Researcher: What is the target, and where does the binder sit?

Modeller: It is a DUF309 domain-containing protein from Paenibacillus. The site is mostly helical, mixing aromatic and aliphatic side chains with charged ones. Nothing here is measured: all structures and outcomes are computed predictions.

Researcher: The target sequence is MDKYPKAYVEYLVAYHAERDYFECHEIMEEHWKSEPGSPYRGAWLGLIQLAVGQYHERRGNLAGARKMTAGALRHLEREPLAELGLAGEELLARLRERLSSLEAAGAGGERTFRDLDLPITDERLLQACLAALPDAGSGWGKPSDPAANWLLHKHKLRDRSEVIRERERQRLLREQARLRQKGGRSE

The starting minibinder is DDEEQIKMLLDELKEEDPEAYEEVKEIVESGEGVLQNILKALEKNGSRYYFMFKLWVEEDEEQ

Backbone model:
């Protein structure tokens, strides 16, 4: 019986095997919305901000990275990170170091992006993640490719047709609501 | 800096969501209430960038 949410495992796989930080935030956002009563809502939000911070830093948005990394630290330092299978004090130390580095970058120094790995301590969590890898060739912990990754890592290999159809459905619903509102007013 | 963040949002939207891009660009050019109107436009379009931008706006308000 797995006690870790499926979305958390998927987040960790996207984070460490794919370095797809945009996907990380979408996975966890959906989970965060689906469980408003979770005792870990603050932890989920902090993990979303952490991934968004990495997304921004890798793309050169250092102000966005600094702001999101600071938010991630603020949320996660209040959370029971050991219950999430993480080395909590080590993760917080990595976040504080990253935030300090981002604050120093405003002073004009050159920087090279480095992925901020999450220190997993629970063997069951690690095995669940490794079992969920997208293919046998996926490299857990493989560094981001700085030459290509900021444009391409946003894509999942899954079919995106449902996302496209949902957007069109929402647009139609908004237009129909506008037409009903105008029709009622014309009377 | 709001201007830099907004520019990066527009660059991403131009490639990923041209309809949202045009609406957000018009809001930026008009000048008033820019952050909140951008959020409304992203939400209305069902943009994948909505929650990410919302988090950035809300952190600013919490400081």
């Amino acid at each position: 019986m797995d006690k870790y949410p499926k979305a958390y495992v998927e987040y960790l796989v996207a984070y460490h095997a794919e370095r797809d930080y945009f996907e990380c935030h979408e996975i966890m956002e959906e989970h965060w919305k689906s469980e408003p009563g979770s005792p870990y809502r603050g932890a989920w939000l902090g993990l979303i901000q952490l991934a968004v911070g990495q997304y921004h830093e890798r793309r050169g948005n250092l102000a966005g990275a600094r702001k999101m990394t600071a938010g991630a630290l603020r949320h996660l330092e209040r959370e029971p990170l050991a219950e999430l299978g993480l080395a909590g004090e080590e993760l917080l130390a990595r976040l504080r170091e990253r935030l300090s580095s981002l604050e120093a970058a405003g002073a004009g120094g050159e920087r090279t992006f480095r992925d901020l790995d999450l220190p997993i301590t629970d063997e069951r969590l690690l095995q669940a993640c490794l079992a969920a890898l997208p293919d046998a060739g996926s490299g857990w912990g493989k560094p981001s490719d700085p030459a290509a990754n900021w444009l391409l890592h946003k894509h999942k290999l899954r079919d995106r047709s449902e996302v496209i159809r949902e957007r069109e459905r929402q647009r139609l619903l908004r237009e129909q609501a506008r037409l009903r509102q105008k029709g009622g007013r014309s009377e | 800096d709001d201007e830099e963040q907004i520019k990066m949002l527009l660059d991403e939207l131009k490639e990923e969501d041209p309809e949202a891009y045009e609406e957000v660009k018009e809001i930026v050019e008009s000048g008033e209430g820019v952050l909140q109107n951008i959020l409304k436009a992203l939400e209305k379009n069902g943009s994948r960038y909505y929650f990410m931008f919302k988090l950035w706006v809300e952190e600013d308000e919490e400081q």

How do they meet?

Modeller: On the binder's fourth helix, Phe51 rests against target Glu29, Trp32 and Ile48, and Met52 against Phe22, His25, Val52, Tyr55 and His56. The binder's first helix reaches target Tyr55, Arg59 and Asn61.

Researcher: Take this as the working design, with every edit made on the binder. What about glycine 46 to asparagine, phenylalanine 51 to tryptophan and glutamine 63 to leucine?

Modeller: This mutant is predicted to bind worse. Trp51 keeps target Glu29 and Trp32 but trades Ile48 for Lys33, and the binder shifts. The larger ring may fit less well, though the two loop edits, which make no lasting contact, could contribute.

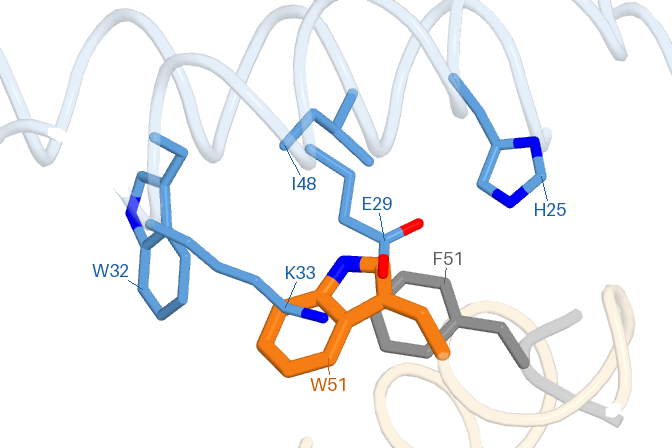
Phenylalanine 51 to tryptophan near target Glu29, Trp32, Lys33 and Ile48, with the old side chain gray, the new orange and target residues blue. Only one of the repeated predictions is pictured each time, with dashes for its possible hydrogen bonds; some don't hold up in repeat predictions, and the text doesn't count them.

Researcher: And glutamate 12 to phenylalanine, methionine 52 to phenylalanine and leucine 55 to aspartate?

Modeller: The modelled interface deteriorates sharply, leaving no reliable placement. Glu12's polar links to target Tyr55 and Arg59 go, Met52 becomes a rigid ring, and a charge arrives near target Leu45, Ile48 and Met68. The effects cannot be separated.

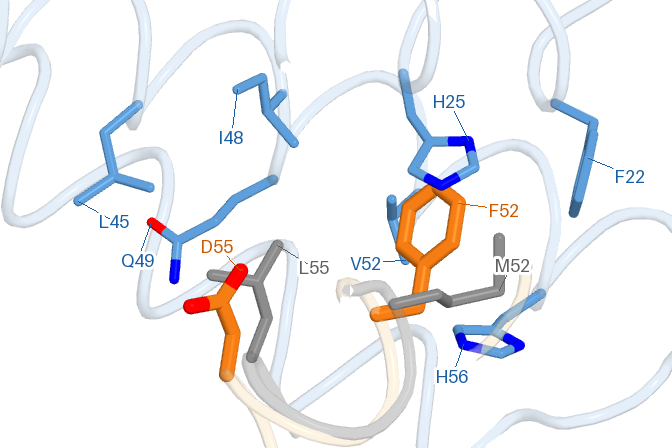
Methionine 52 to phenylalanine and leucine 55 to aspartate, overlaid on the earlier pose near target Phe22, Ile48 and Val52.

Researcher: Serine 47 to tyrosine with glutamate 62 to lysine?

Modeller: That is far less likely to bind, by the model, and its position becomes uncertain. Glu62 forms a salt bridge with target Arg74, which lysine cannot. Ser47 has no regular partner, but tyrosine might disturb its loop.

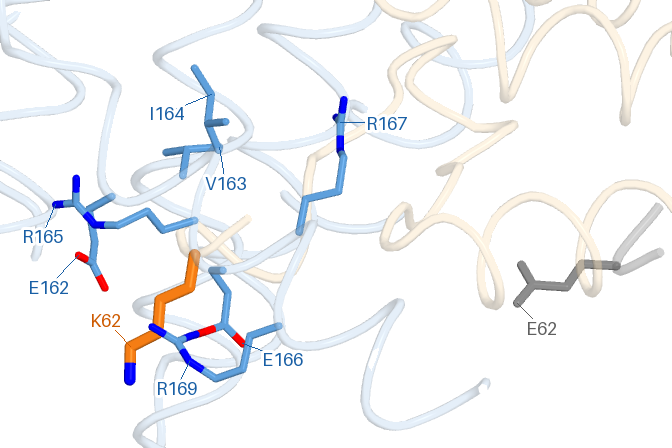
Glutamate 62 to lysine, superimposed on the earlier pose, with target residues Glu162 through Arg167.

Researcher: Glutamate 19 to aspartate, lysine 44 to glutamate and methionine 52 to phenylalanine?

Modeller: These are expected to reduce affinity greatly. Phe52 keeps most of methionine's neighbours but loses target His25, and the binder moves. The shorter Asp19 loses a salt bridge to target Arg171, while position 44 stays out of contact. A flexible methionine may fit better, but that edit is not isolated.

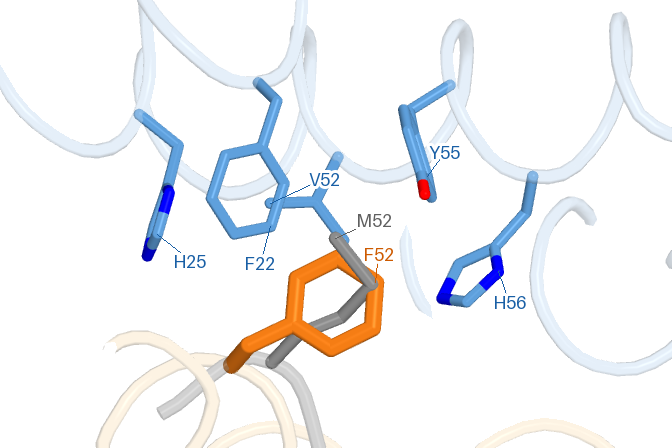
Methionine 52 to phenylalanine among target Phe22, His25, Val52, Tyr55 and His56.

Researcher: What of glutamate 43 to methionine, phenylalanine 51 to methionine and methionine 52 to arginine?

Modeller: The set is predicted to be very damaging, with no dependable pose. Glu43, in the third helix, only grazes the target. Likelier causes are removing the ring beside target Trp32 and putting a charge into Met52's largely hydrophobic surroundings.

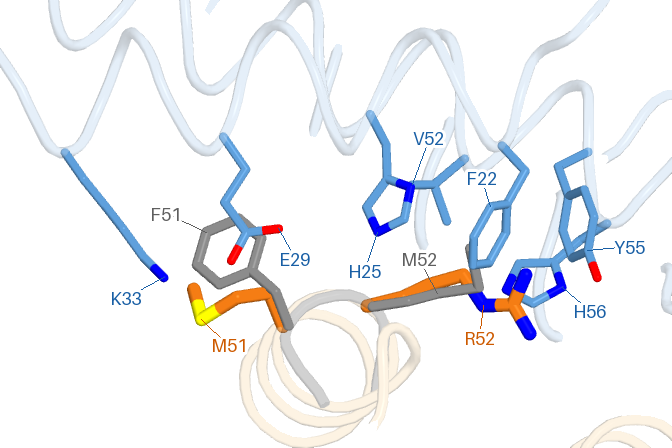
Phenylalanine 51 to methionine and methionine 52 to arginine, overlaid on the earlier pose near target Phe22, Glu29 and Val52.

Researcher: Glutamate 43 to serine and arginine 48 to tyrosine?

Modeller: Predicted binding is much worse, and the binder finds no clear position. From its loop, Arg48 lies against target Phe22 and pairs with Glu26. Tyrosine cannot supply that charge, which may matter, although position 43 changes too.

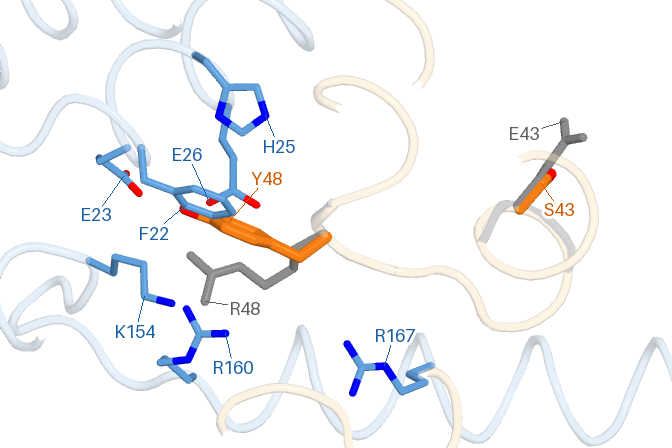
Arginine 48 to tyrosine and glutamate 43 to serine, superimposed on the earlier pose near target Phe22, Glu26 and Arg167.

Researcher: Glutamate 12 to glutamine alone?

Modeller: It is predicted to be tolerated, with no real gain. Glutamine keeps the hydrogen bond to target Tyr55 but loses Arg59, and the binder shifts, with its Arg48 reaching target His155. That salt bridge seems dispensable, and the working design stays.

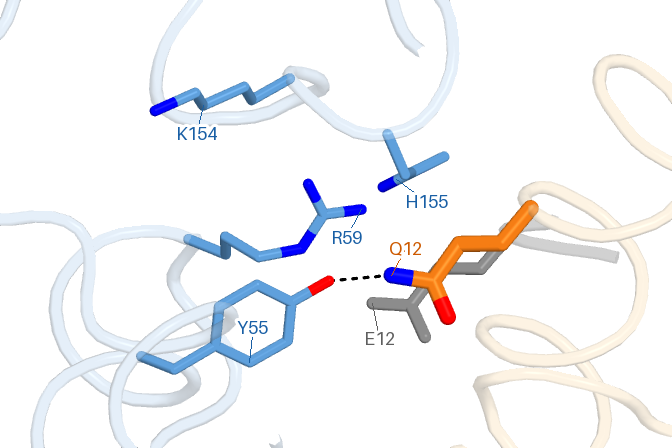
Glutamate 12 to glutamine beside target Tyr55 and Arg59.

Researcher: Methionine 8 to aspartate and serine 30 to glutamate?

Modeller: The modelled interface improves, and both edits enter the working design. On the first helix, Met8 merely leans on target Asn61, whereas aspartate also hydrogen-bonds to it and pairs with Arg59. Binder Glu19 gains a salt bridge to target Arg167. Position 30 has no stable contact, so Asp8 is the likelier contributor.

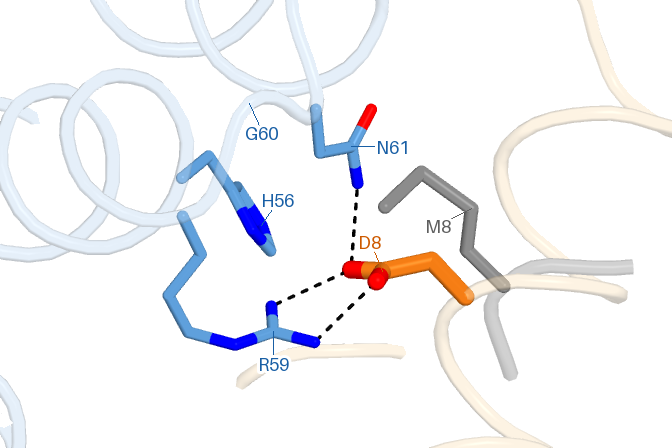
Methionine 8 to aspartate beside target Arg59 and Asn61.

Researcher: Glutamine 5 to methionine?

Modeller: This is expected to enhance affinity and is carried forward. Position 5 exchanges a hydrogen bond to target Asn61 for packing against His56, while binder Glu19 loses Arg167. Nonpolar contact with the histidine ring may outweigh those polar links.

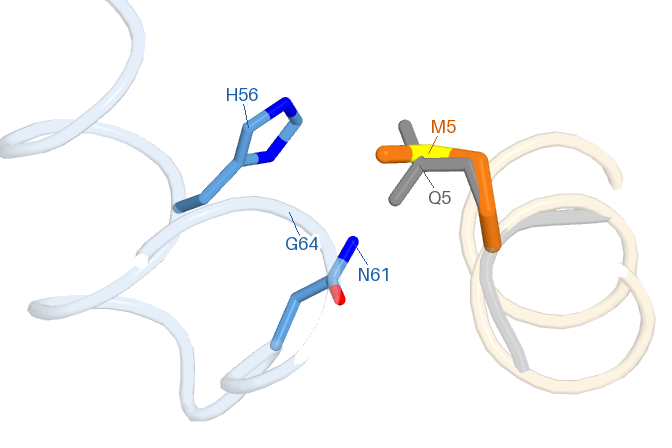
Glutamine 5 to methionine near target His56 and Asn61, with the old binder overlaid on the new pose.

Researcher: Leucine 55 to tyrosine?

Modeller: The model makes binding far less likely. Leucine now touches target Met68, and tyrosine adds Leu45 and Ile48. However, binder Phe51 loses its packing on Ile48, Trp56 on Ala63, and Glu12 on Tyr55. The bulky ring probably displaces its neighbours.

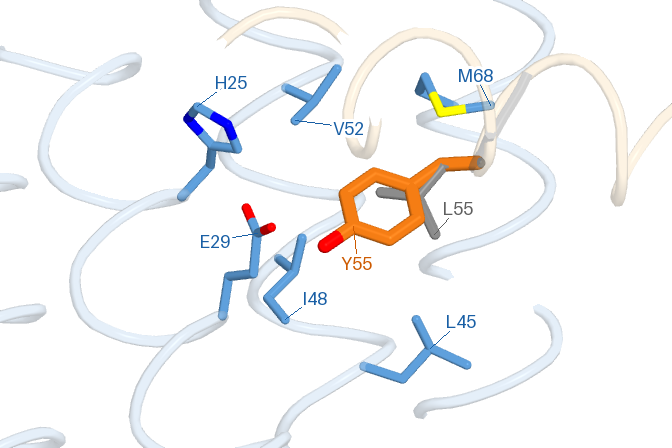
Leucine 55 to tyrosine near target Leu45, Ile48 and Met68, with the old binder overlaid on the new pose.

Researcher: Tryptophan 56 to tyrosine, aspartate 60 to serine and glutamate 62 to arginine, all in the fourth helix?

Modeller: Together they are predicted to be advantageous and join the working design. Tyr56 keeps target Gly64 and Lys67 but loses Ala63 and a backbone hydrogen bond. Ser60 gives up the salt bridge to Lys67. Glu62 has no steady partner by now, and arginine lies against target Arg74 despite their like charges.

Binder Glu4 gains a hydrogen bond to target Ala63's backbone, perhaps using room tryptophan vacates, and Leu55 reaches target Leu45. No single edit can take the credit.

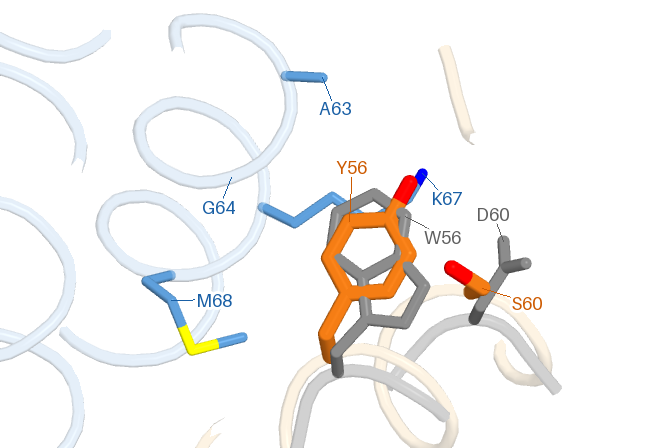
Tryptophan 56 to tyrosine and aspartate 60 to serine near target Ala63, Gly64 and Lys67.

Researcher: Leucine 55 to glutamate?

Modeller: A large drop in affinity is expected, and no convincing pose remains. Leucine sits against target Leu45 and Met68, where burying a carboxylate is probably costly.

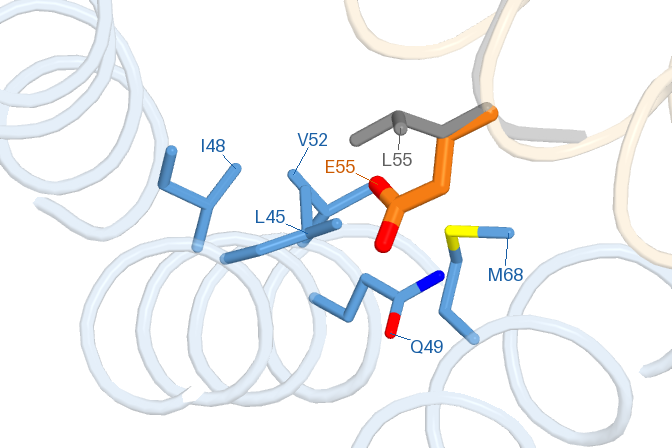
Leucine 55 to glutamate, superimposed on the earlier pose near target Leu45, Ile48 and Met68.

Researcher: Glutamate 12 to valine?

Modeller: Predicted binding is essentially unchanged, so glutamate stays. Valine only brushes target Tyr55 and Arg59. Binder Asp8 loses its hydrogen bond to target Asn61, while Glu4 settles against that residue. Even position 12's hydrogen bond appears optional.

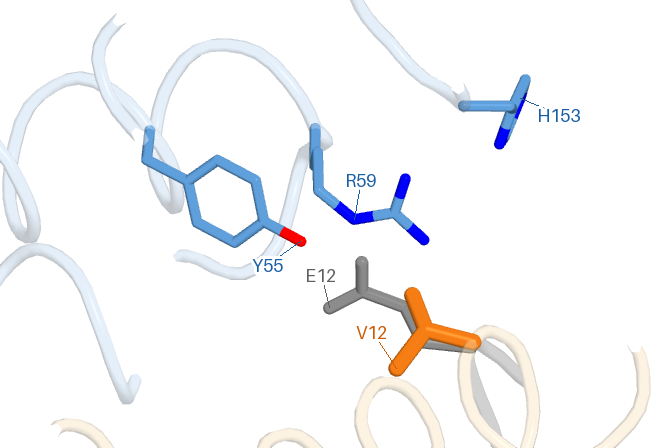
Glutamate 12 to valine beside target Tyr55 and Arg59.

Researcher: Glutamate 12 to leucine with tyrosine 49 to arginine?

Modeller: The modelled interface deteriorates markedly. Leu12 leaves target Tyr55 and Arg59 for Phe22. Arg49 keeps Phe22 and pairs with Glu26, but loses tyrosine's hydrogen bond to His155, which binder Glu16 and Arg48 also release. Since position 12 accepts other changes, I suspect position 49, though leucine is untested alone.

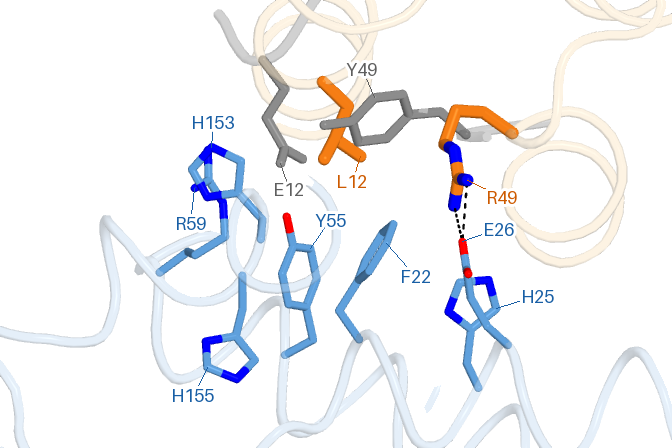
Glutamate 12 to leucine and tyrosine 49 to arginine near target Phe22, Glu26, Tyr55 and His155.

Researcher: Glutamate 4 to threonine and arginine 48 to threonine?

Modeller: This mutant is predicted to bind much worse, without a trustworthy pose. Glu4 hydrogen-bonds to the backbone of target Leu62 and Ala63, while Arg48 meets Phe22, Glu26 and His155. Threonine is probably too short for either role.

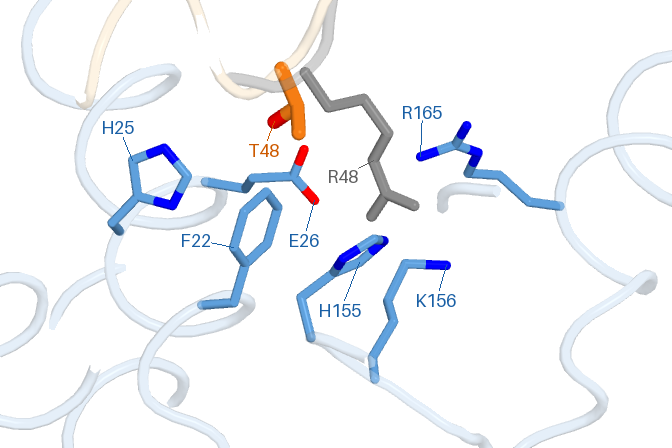
Arginine 48 to threonine, overlaid on the earlier pose near target Phe22, Glu26 and His155.

Researcher: Which design is best overall?

Modeller: The one carrying Met5, Asp8, Glu30, Tyr56, Ser60 and Arg62. It is predicted to bind far better than the start, with a confidently modelled interface.

Its sequence is DDEEMIKDLLDELKEEDPEAYEEVKEIVEEGEGVLQNILKALEKNGSRYYFMFKLYVEESERQ

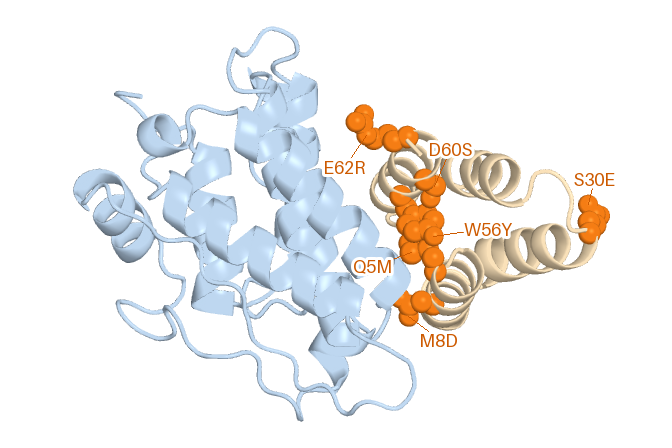
The final complex, with the target pale blue, the binder pale orange and side chains differing from the start as orange spheres.

Researcher: What does this target want from a binder?

Modeller: The predictions favor a hydrophobic fourth-helix face: Phe51 against target Trp32 and Ile48, flexible Met52 against Phe22 and Val52, and Leu55 against Leu45 and Met68. They favor a nonpolar Met5 by target His56, an acidic Asp8 by Arg59 and Asn61, and Tyr56, Ser60 and Arg62 as a set.

Around these, they support keeping Arg48 for target Glu26, Tyr49 for His155 and Glu4 for the backbone near Ala63, although these, like positions 51, 52 and 8, change only in combination. Glu59 pairs with target Arg74 but is untested, and position 12 accepts glutamine or valine. The clearest things to avoid are an acid or a bulky ring at binder position 55 and, less certainly, a ring or charge at 52.